# Substitutions in an antibody Fv designed against a bacterial PemK-like protein

Target, a bacterial PemK-like protein: MEVRRGELVLCEFYFSDSKQRKLRPVIVFKDNLPFDDFVGVPVSSQLHRLHEDESLLEEADLGEGGLPKRSKIMVRKTFVISKQVVVKKYGSLTAVRFQQLHQDFCRYFDCC

Starting Fv, with heavy (HC) and light (LC) chains each numbered sequentially: VH: QITLKESGPTLVKPTQTLTLTCTFSGFSLSTRIIGVSWIRQPPGKALEWLASINYKDKKSYNPSLKSRLTVTKDTSKNQVVLTMTNMDPVDTATYYCARITFKGLDYWGQGTLVTVSS VL: DIQMTQSPSSLSTSVGDRVTITCRASQDIIINLAWYQQKPGKAPKLLIYDISPLNSGVASRFSGSGSGTDFTFTISSLQPEDVATYFCQQSYNNPWTFGQGTKLEIK

All structures and outcomes below were predicted by computer, and none was measured experimentally.

## 1. HC F102M

HC Phe102, in CDR-H3, rested against target Gly65, Gly66, Pro68 and Tyr90 and made a backbone hydrogen bond to Lys88. With methionine there, the mutant ranked far lower than the starting design, which remained the running best. No reliable binding geometry emerged. A flexible side chain probably covered the target's glycine-rich loop less well than a flat ring.

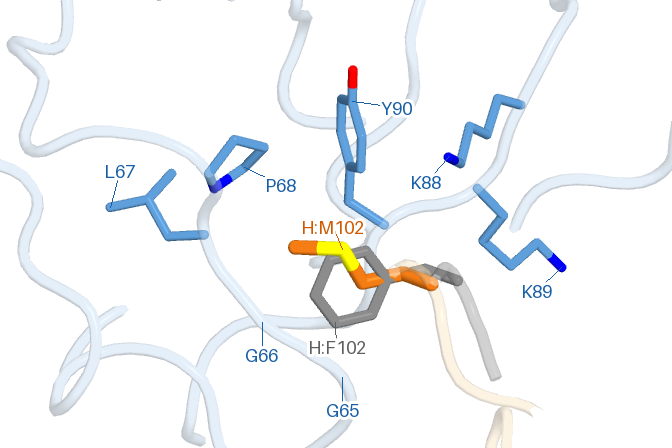
HC F102M near target Gly65, Gly66, Pro68 and Tyr90, with the old side chain gray, the new one orange and target residues blue. Dashes in these pictures mark polar contacts in a single prediction; the text counts only contacts that most of the models share.

## 2. HC T31N/LC I30E

HC Thr31 (CDR-H1) touched target Glu64, while LC Ile30 (CDR-L1) lay against target Arg21 and Leu23. Changing them to asparagine and glutamate was predicted to be very harmful, and the Fv could not be placed with confidence. A charge beside nonpolar Leu23 may have been costly despite the nearby arginine, but neither substitution was tested alone.

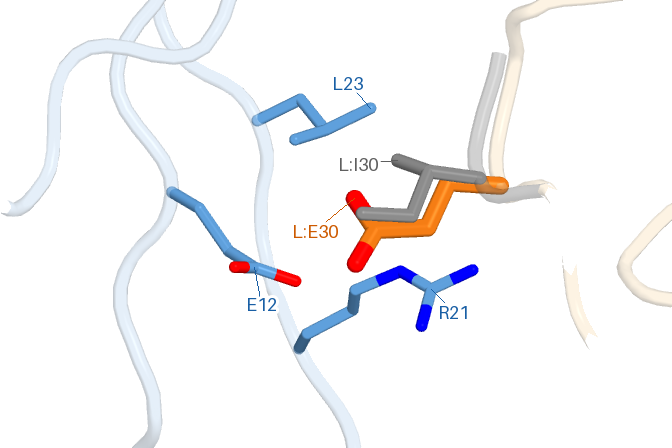
LC I30E, overlaid on the earlier design's pose, with target Glu12, Arg21 and Leu23.

## 3. HC R32G/LC Y49I

HC Arg32 (CDR-H1) formed salt bridges with target Glu7 and Glu64, a hydrogen bond to Ser92 and a backbone hydrogen bond to Glu64, although it lay near the like charge of Arg4. Framework residue LC Tyr49 only grazed target Pro68. The double mutant ranked far worse, and its orientation was uncertain. Losing the arginine's charge pairing is a plausible cause, though the LC substitution may have contributed.

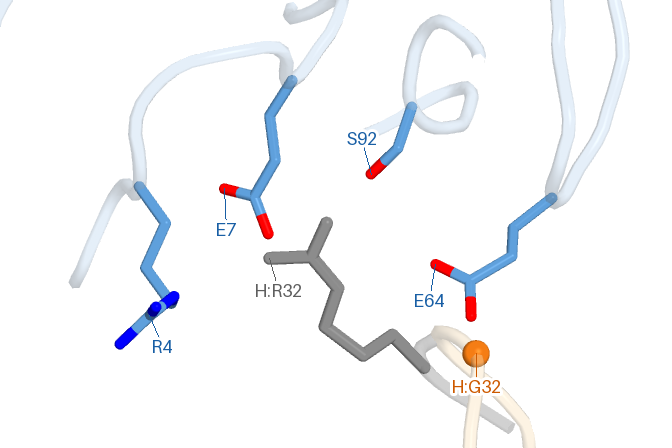
HC R32G, overlaid on the earlier design's pose, with target Arg4, Glu7, Glu64 and Ser92.

## 4. HC I33F

HC Ile33, in CDR-H1, contacted Lys89 and Gly91 on a target strand. The phenylalanine mutant ranked far higher and became the running best. Its ring kept both contacts and also reached target Glu7, Glu64 and Ser92. This broader coverage apparently outweighed the loss of the backbone hydrogen bond between HC Arg32 and target Glu64.

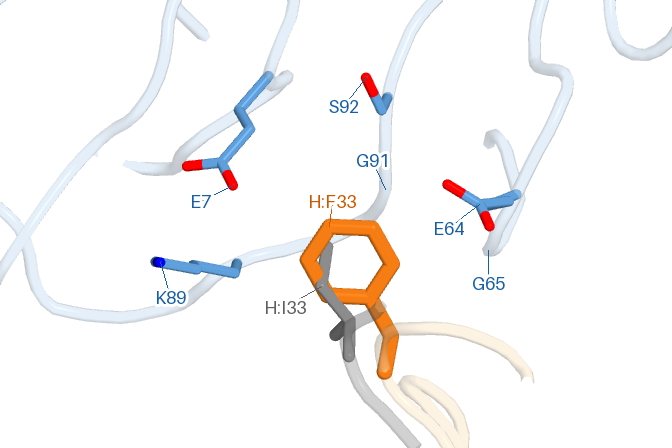
HC I33F with target Glu7, Glu64, Lys89, Gly91 and Ser92.

## 5. HC R32Y

Tyrosine replaced HC Arg32, which still paired with target Glu7 and Glu64. This mutant ranked lower than the running best. The tyrosine hydrogen-bonded to target Arg4 and stayed against Glu64, but both salt bridges and the bond to Ser92 disappeared. Elsewhere, HC Phe33 lost touch with target Ser92 and LC Ile30 reached target Val87. The two glutamates seem to prefer a positively charged partner.

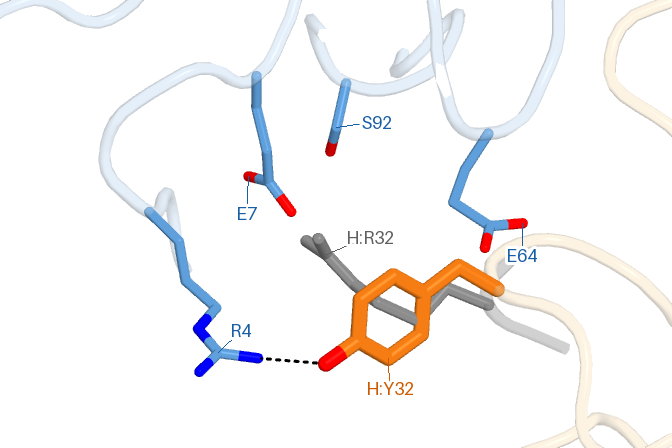
HC R32Y with target Arg4, Glu7, Glu64 and Ser92.

## 6. HC F33W/LC D28S

HC Phe33 covered the patch around target Gly91, and LC Asp28 (CDR-L1) formed a salt bridge with target Arg21 while lying near the like-charged Glu12. Introducing tryptophan and serine, respectively, was predicted to be very harmful. No dependable complex was obtained. The larger ring may not have fitted, or the salt bridge may have been needed; the two could not be separated.

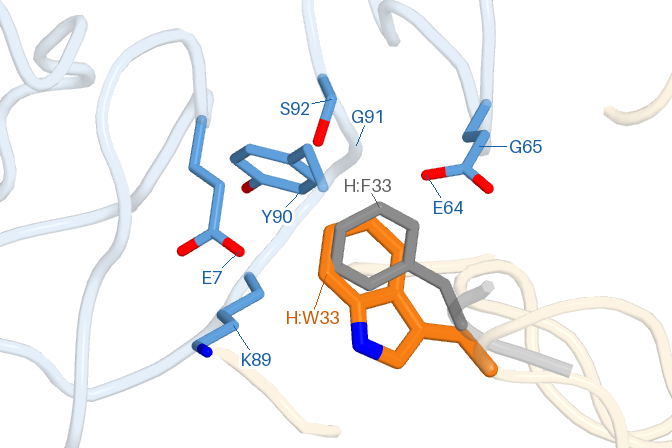
HC F33W with target Glu7, Glu64 and Lys89 through Ser92.

## 7. LC I30L

LC Ile30, in contact with target Arg21 and Leu23, was exchanged for its isomer leucine. The mutant ranked far worse, with no trustworthy placement on the target. Because size and hydrophobicity were preserved, side-chain branching may matter here, but the contacts do not explain so large an effect.

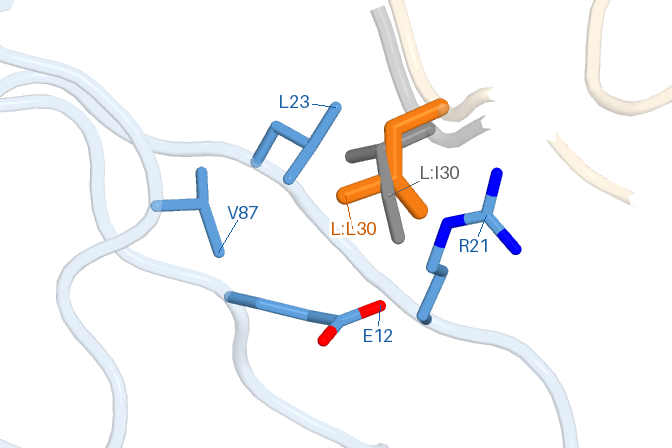
LC I30L with target Glu12, Arg21, Leu23 and Val87.

## 8. HC R32Y/F33V

Tyrosine replaced HC Arg32, the partner of target Glu7 and Glu64, and valine replaced HC Phe33, which spanned those glutamates and the strand around Gly91. The pair ranked far lower, leaving the binding mode unresolved. HC R32Y alone had cost less, suggesting that valine added to the damage, probably by being too short to span the patch.

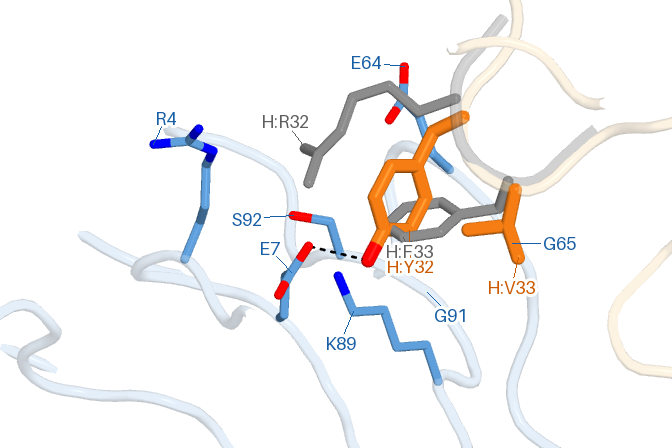
HC R32Y/F33V with target Arg4, Glu7, Glu64, Lys89, Gly91 and Ser92.

## 9. HC F102I/LC Y49G

HC Phe102 lay on the target's Gly65–Pro68 loop and Tyr90, while LC Tyr49 brushed Pro68. With isoleucine and glycine in their places, the design ranked far worse, and no contacts could be assigned reliably. Removing both rings probably left the loop poorly covered, although each substitution's share is unknown.

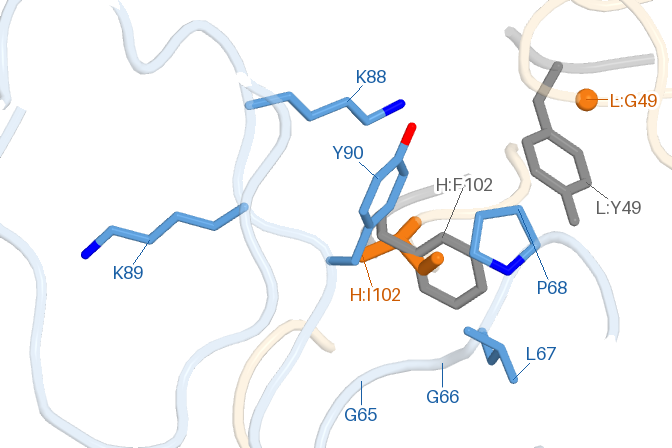
HC F102I/LC Y49G with target Gly65 through Pro68 and Lys88 through Tyr90.

## 10. HC F33G

Glycine replaced HC Phe33, whose ring touched target Glu7, Glu64, Lys89, Gly91 and Ser92. The substitution was predicted to be very harmful. The glycine made no consistent contact, and HC Phe102 also lost touch with target Pro68. The ring at HC position 33 may therefore both fill its own site and help seat CDR-H3.

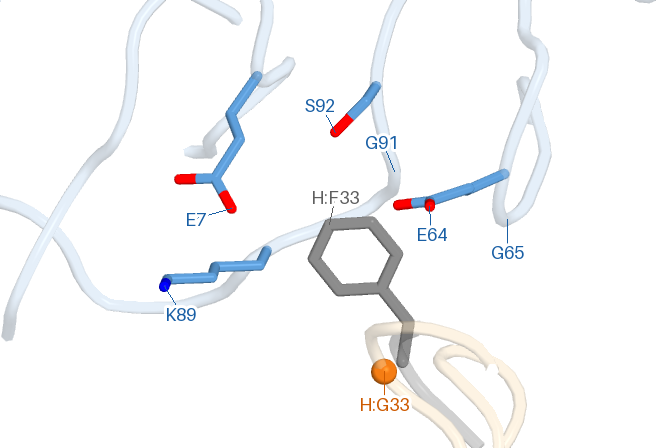
HC F33G with target Glu7, Glu64, Lys89, Gly91 and Ser92.

## 11. HC F102T

HC Phe102, set against target Gly65, Gly66, Pro68 and Tyr90, was changed to threonine. This mutant ranked far lower than the running best and yielded no convincing complex. Glycines leave their backbone exposed for a ring to lie on, a role that a small polar side chain presumably could not fill.

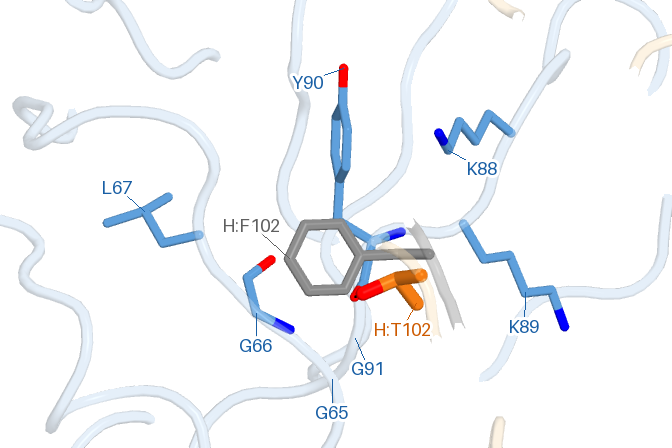
HC F102T with target Gly65, Gly66, Leu67, Lys88 and Tyr90.

## 12. HC R32K/F102Y

Lysine replaced HC Arg32 at target Glu7 and Glu64, and tyrosine replaced HC Phe102 on the glycine-rich loop. Together they were predicted to be harmless but no better, so the running best stood. The tyrosine reproduced the phenylalanine's contacts. The lysine kept the Glu7 salt bridge and Ser92 hydrogen bond, but touched Glu64 without pairing with it. LC Ile30 gained contact with target Val87, and HC Phe33 lost target Ser92. Preserving the charge and the ring apparently sufficed.

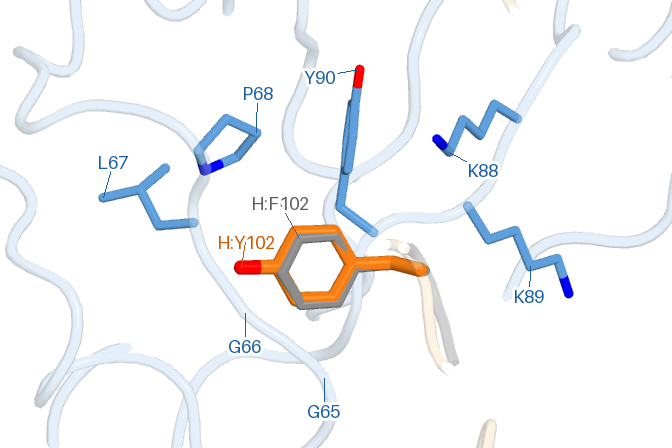
HC F102Y with target Gly65, Gly66, Pro68, Lys88 and Tyr90.

## 13. LC Y92R

LC Tyr92, in CDR-L3, had no persistent contact with the target. Arginine there ranked better and joined HC I33F in the running best. It hydrogen-bonded to the backbone of target Val87, a residue that LC Ile30 now also touched. The long, flexible donor probably reached a backbone carbonyl that tyrosine could not.

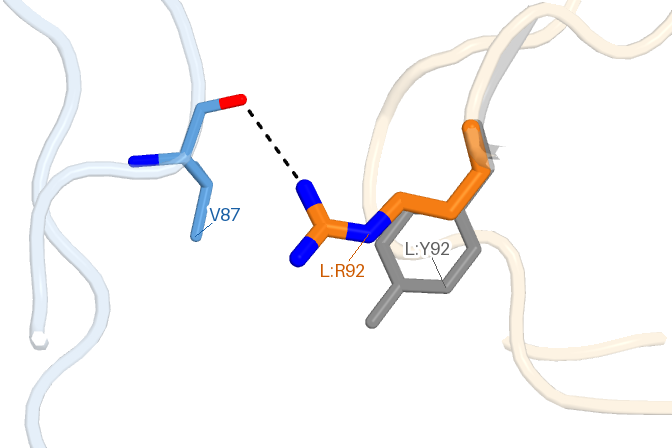
LC Y92R with target Val87.

## 14. HC F33Y/LC P53Y

Tyrosines replaced HC Phe33, on the patch around target Glu7 and Gly91, and LC Pro53 (CDR-L2), which made no lasting contact. The combination was predicted to be helpful, and both substitutions were carried forward. HC Tyr33 hydrogen-bonded to target Glu7 and stayed against Glu64, Gly91 and Ser92, though no longer Lys89. LC Tyr53 settled against target Pro68 and Lys69. The gain could have come from the hydrogen bond, the added loop coverage or both.

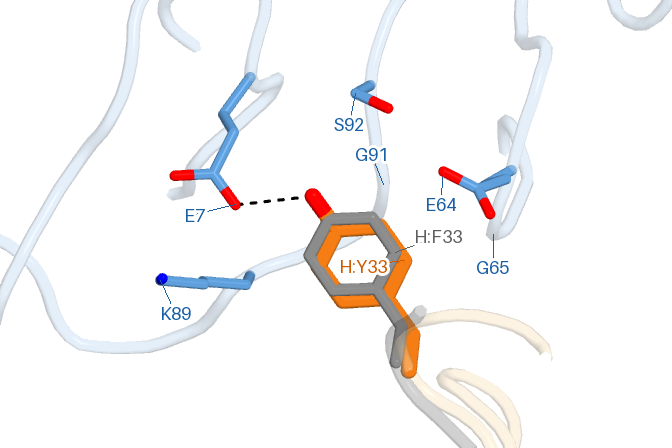
HC F33Y with target Glu7, Glu64, Lys89, Gly91 and Ser92.

## 15. LC Y49S

LC Tyr49, which by now rested against target Pro68, was shortened to serine. The mutant ranked lower and was not retained. Serine made no stable contact, although HC Tyr33 gained one with target Gly65. The framework ring probably supplied useful nonpolar surface against the proline.

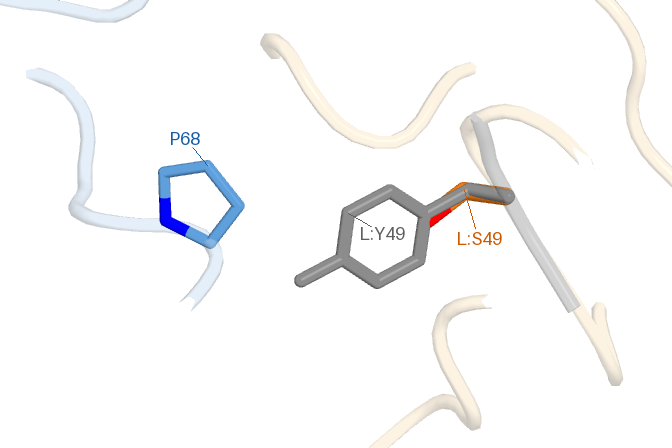
LC Y49S with target Pro68.

## Final design and predicted target preferences

The best design overall carried HC I33Y/LC P53Y/LC Y92R. It ranked far higher than the starting design, and its interface was predicted with confidence.

Final sequence: VH: QITLKESGPTLVKPTQTLTLTCTFSGFSLSTRYIGVSWIRQPPGKALEWLASINYKDKKSYNPSLKSRLTVTKDTSKNQVVLTMTNMDPVDTATYYCARITFKGLDYWGQGTLVTVSS VL: DIQMTQSPSSLSTSVGDRVTITCRASQDIIINLAWYQQKPGKAPKLLIYDISYLNSGVASRFSGSGSGTDFTFTISSLQPEDVATYFCQQSRNNPWTFGQGTKLEIK

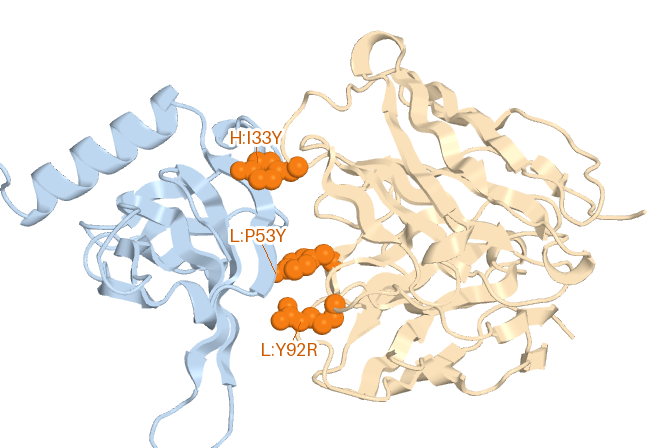
The whole final complex, with the target pale blue, the binder pale orange and side chains that differ from the start as orange spheres.

On the HC, the predictions favored a positive charge at position 32, facing target Glu7 and Glu64, and phenylalanine or tyrosine at position 33, spanning those glutamates and Gly91. They also favored an aromatic ring at HC position 102, over target Gly65, Gly66, Pro68 and Tyr90. HC Lys32 and HC Tyr102 were tolerated together.

On the LC, they favored isoleucine at position 30 against target Arg21 and Leu23, tyrosine at 49 against target Pro68, and arginine at 92 to reach the backbone of target Val87. LC Tyr53 extended the loop coverage but was assessed only alongside HC F33Y. LC Asp28 and LC Asp50 paired with target Arg21 and Lys88, respectively, and LC Ile31 covered target Leu10 and Leu23, though none of these was varied alone.

The predictions argued against losing the charge at HC position 32, placing small residues at HC 33 or LC 49, or using nonaromatic residues at HC 102. Even leucine was disfavored at LC 30. Tryptophan at HC 33 and glutamate at LC 30 also warrant caution, although each appeared only in a double mutant.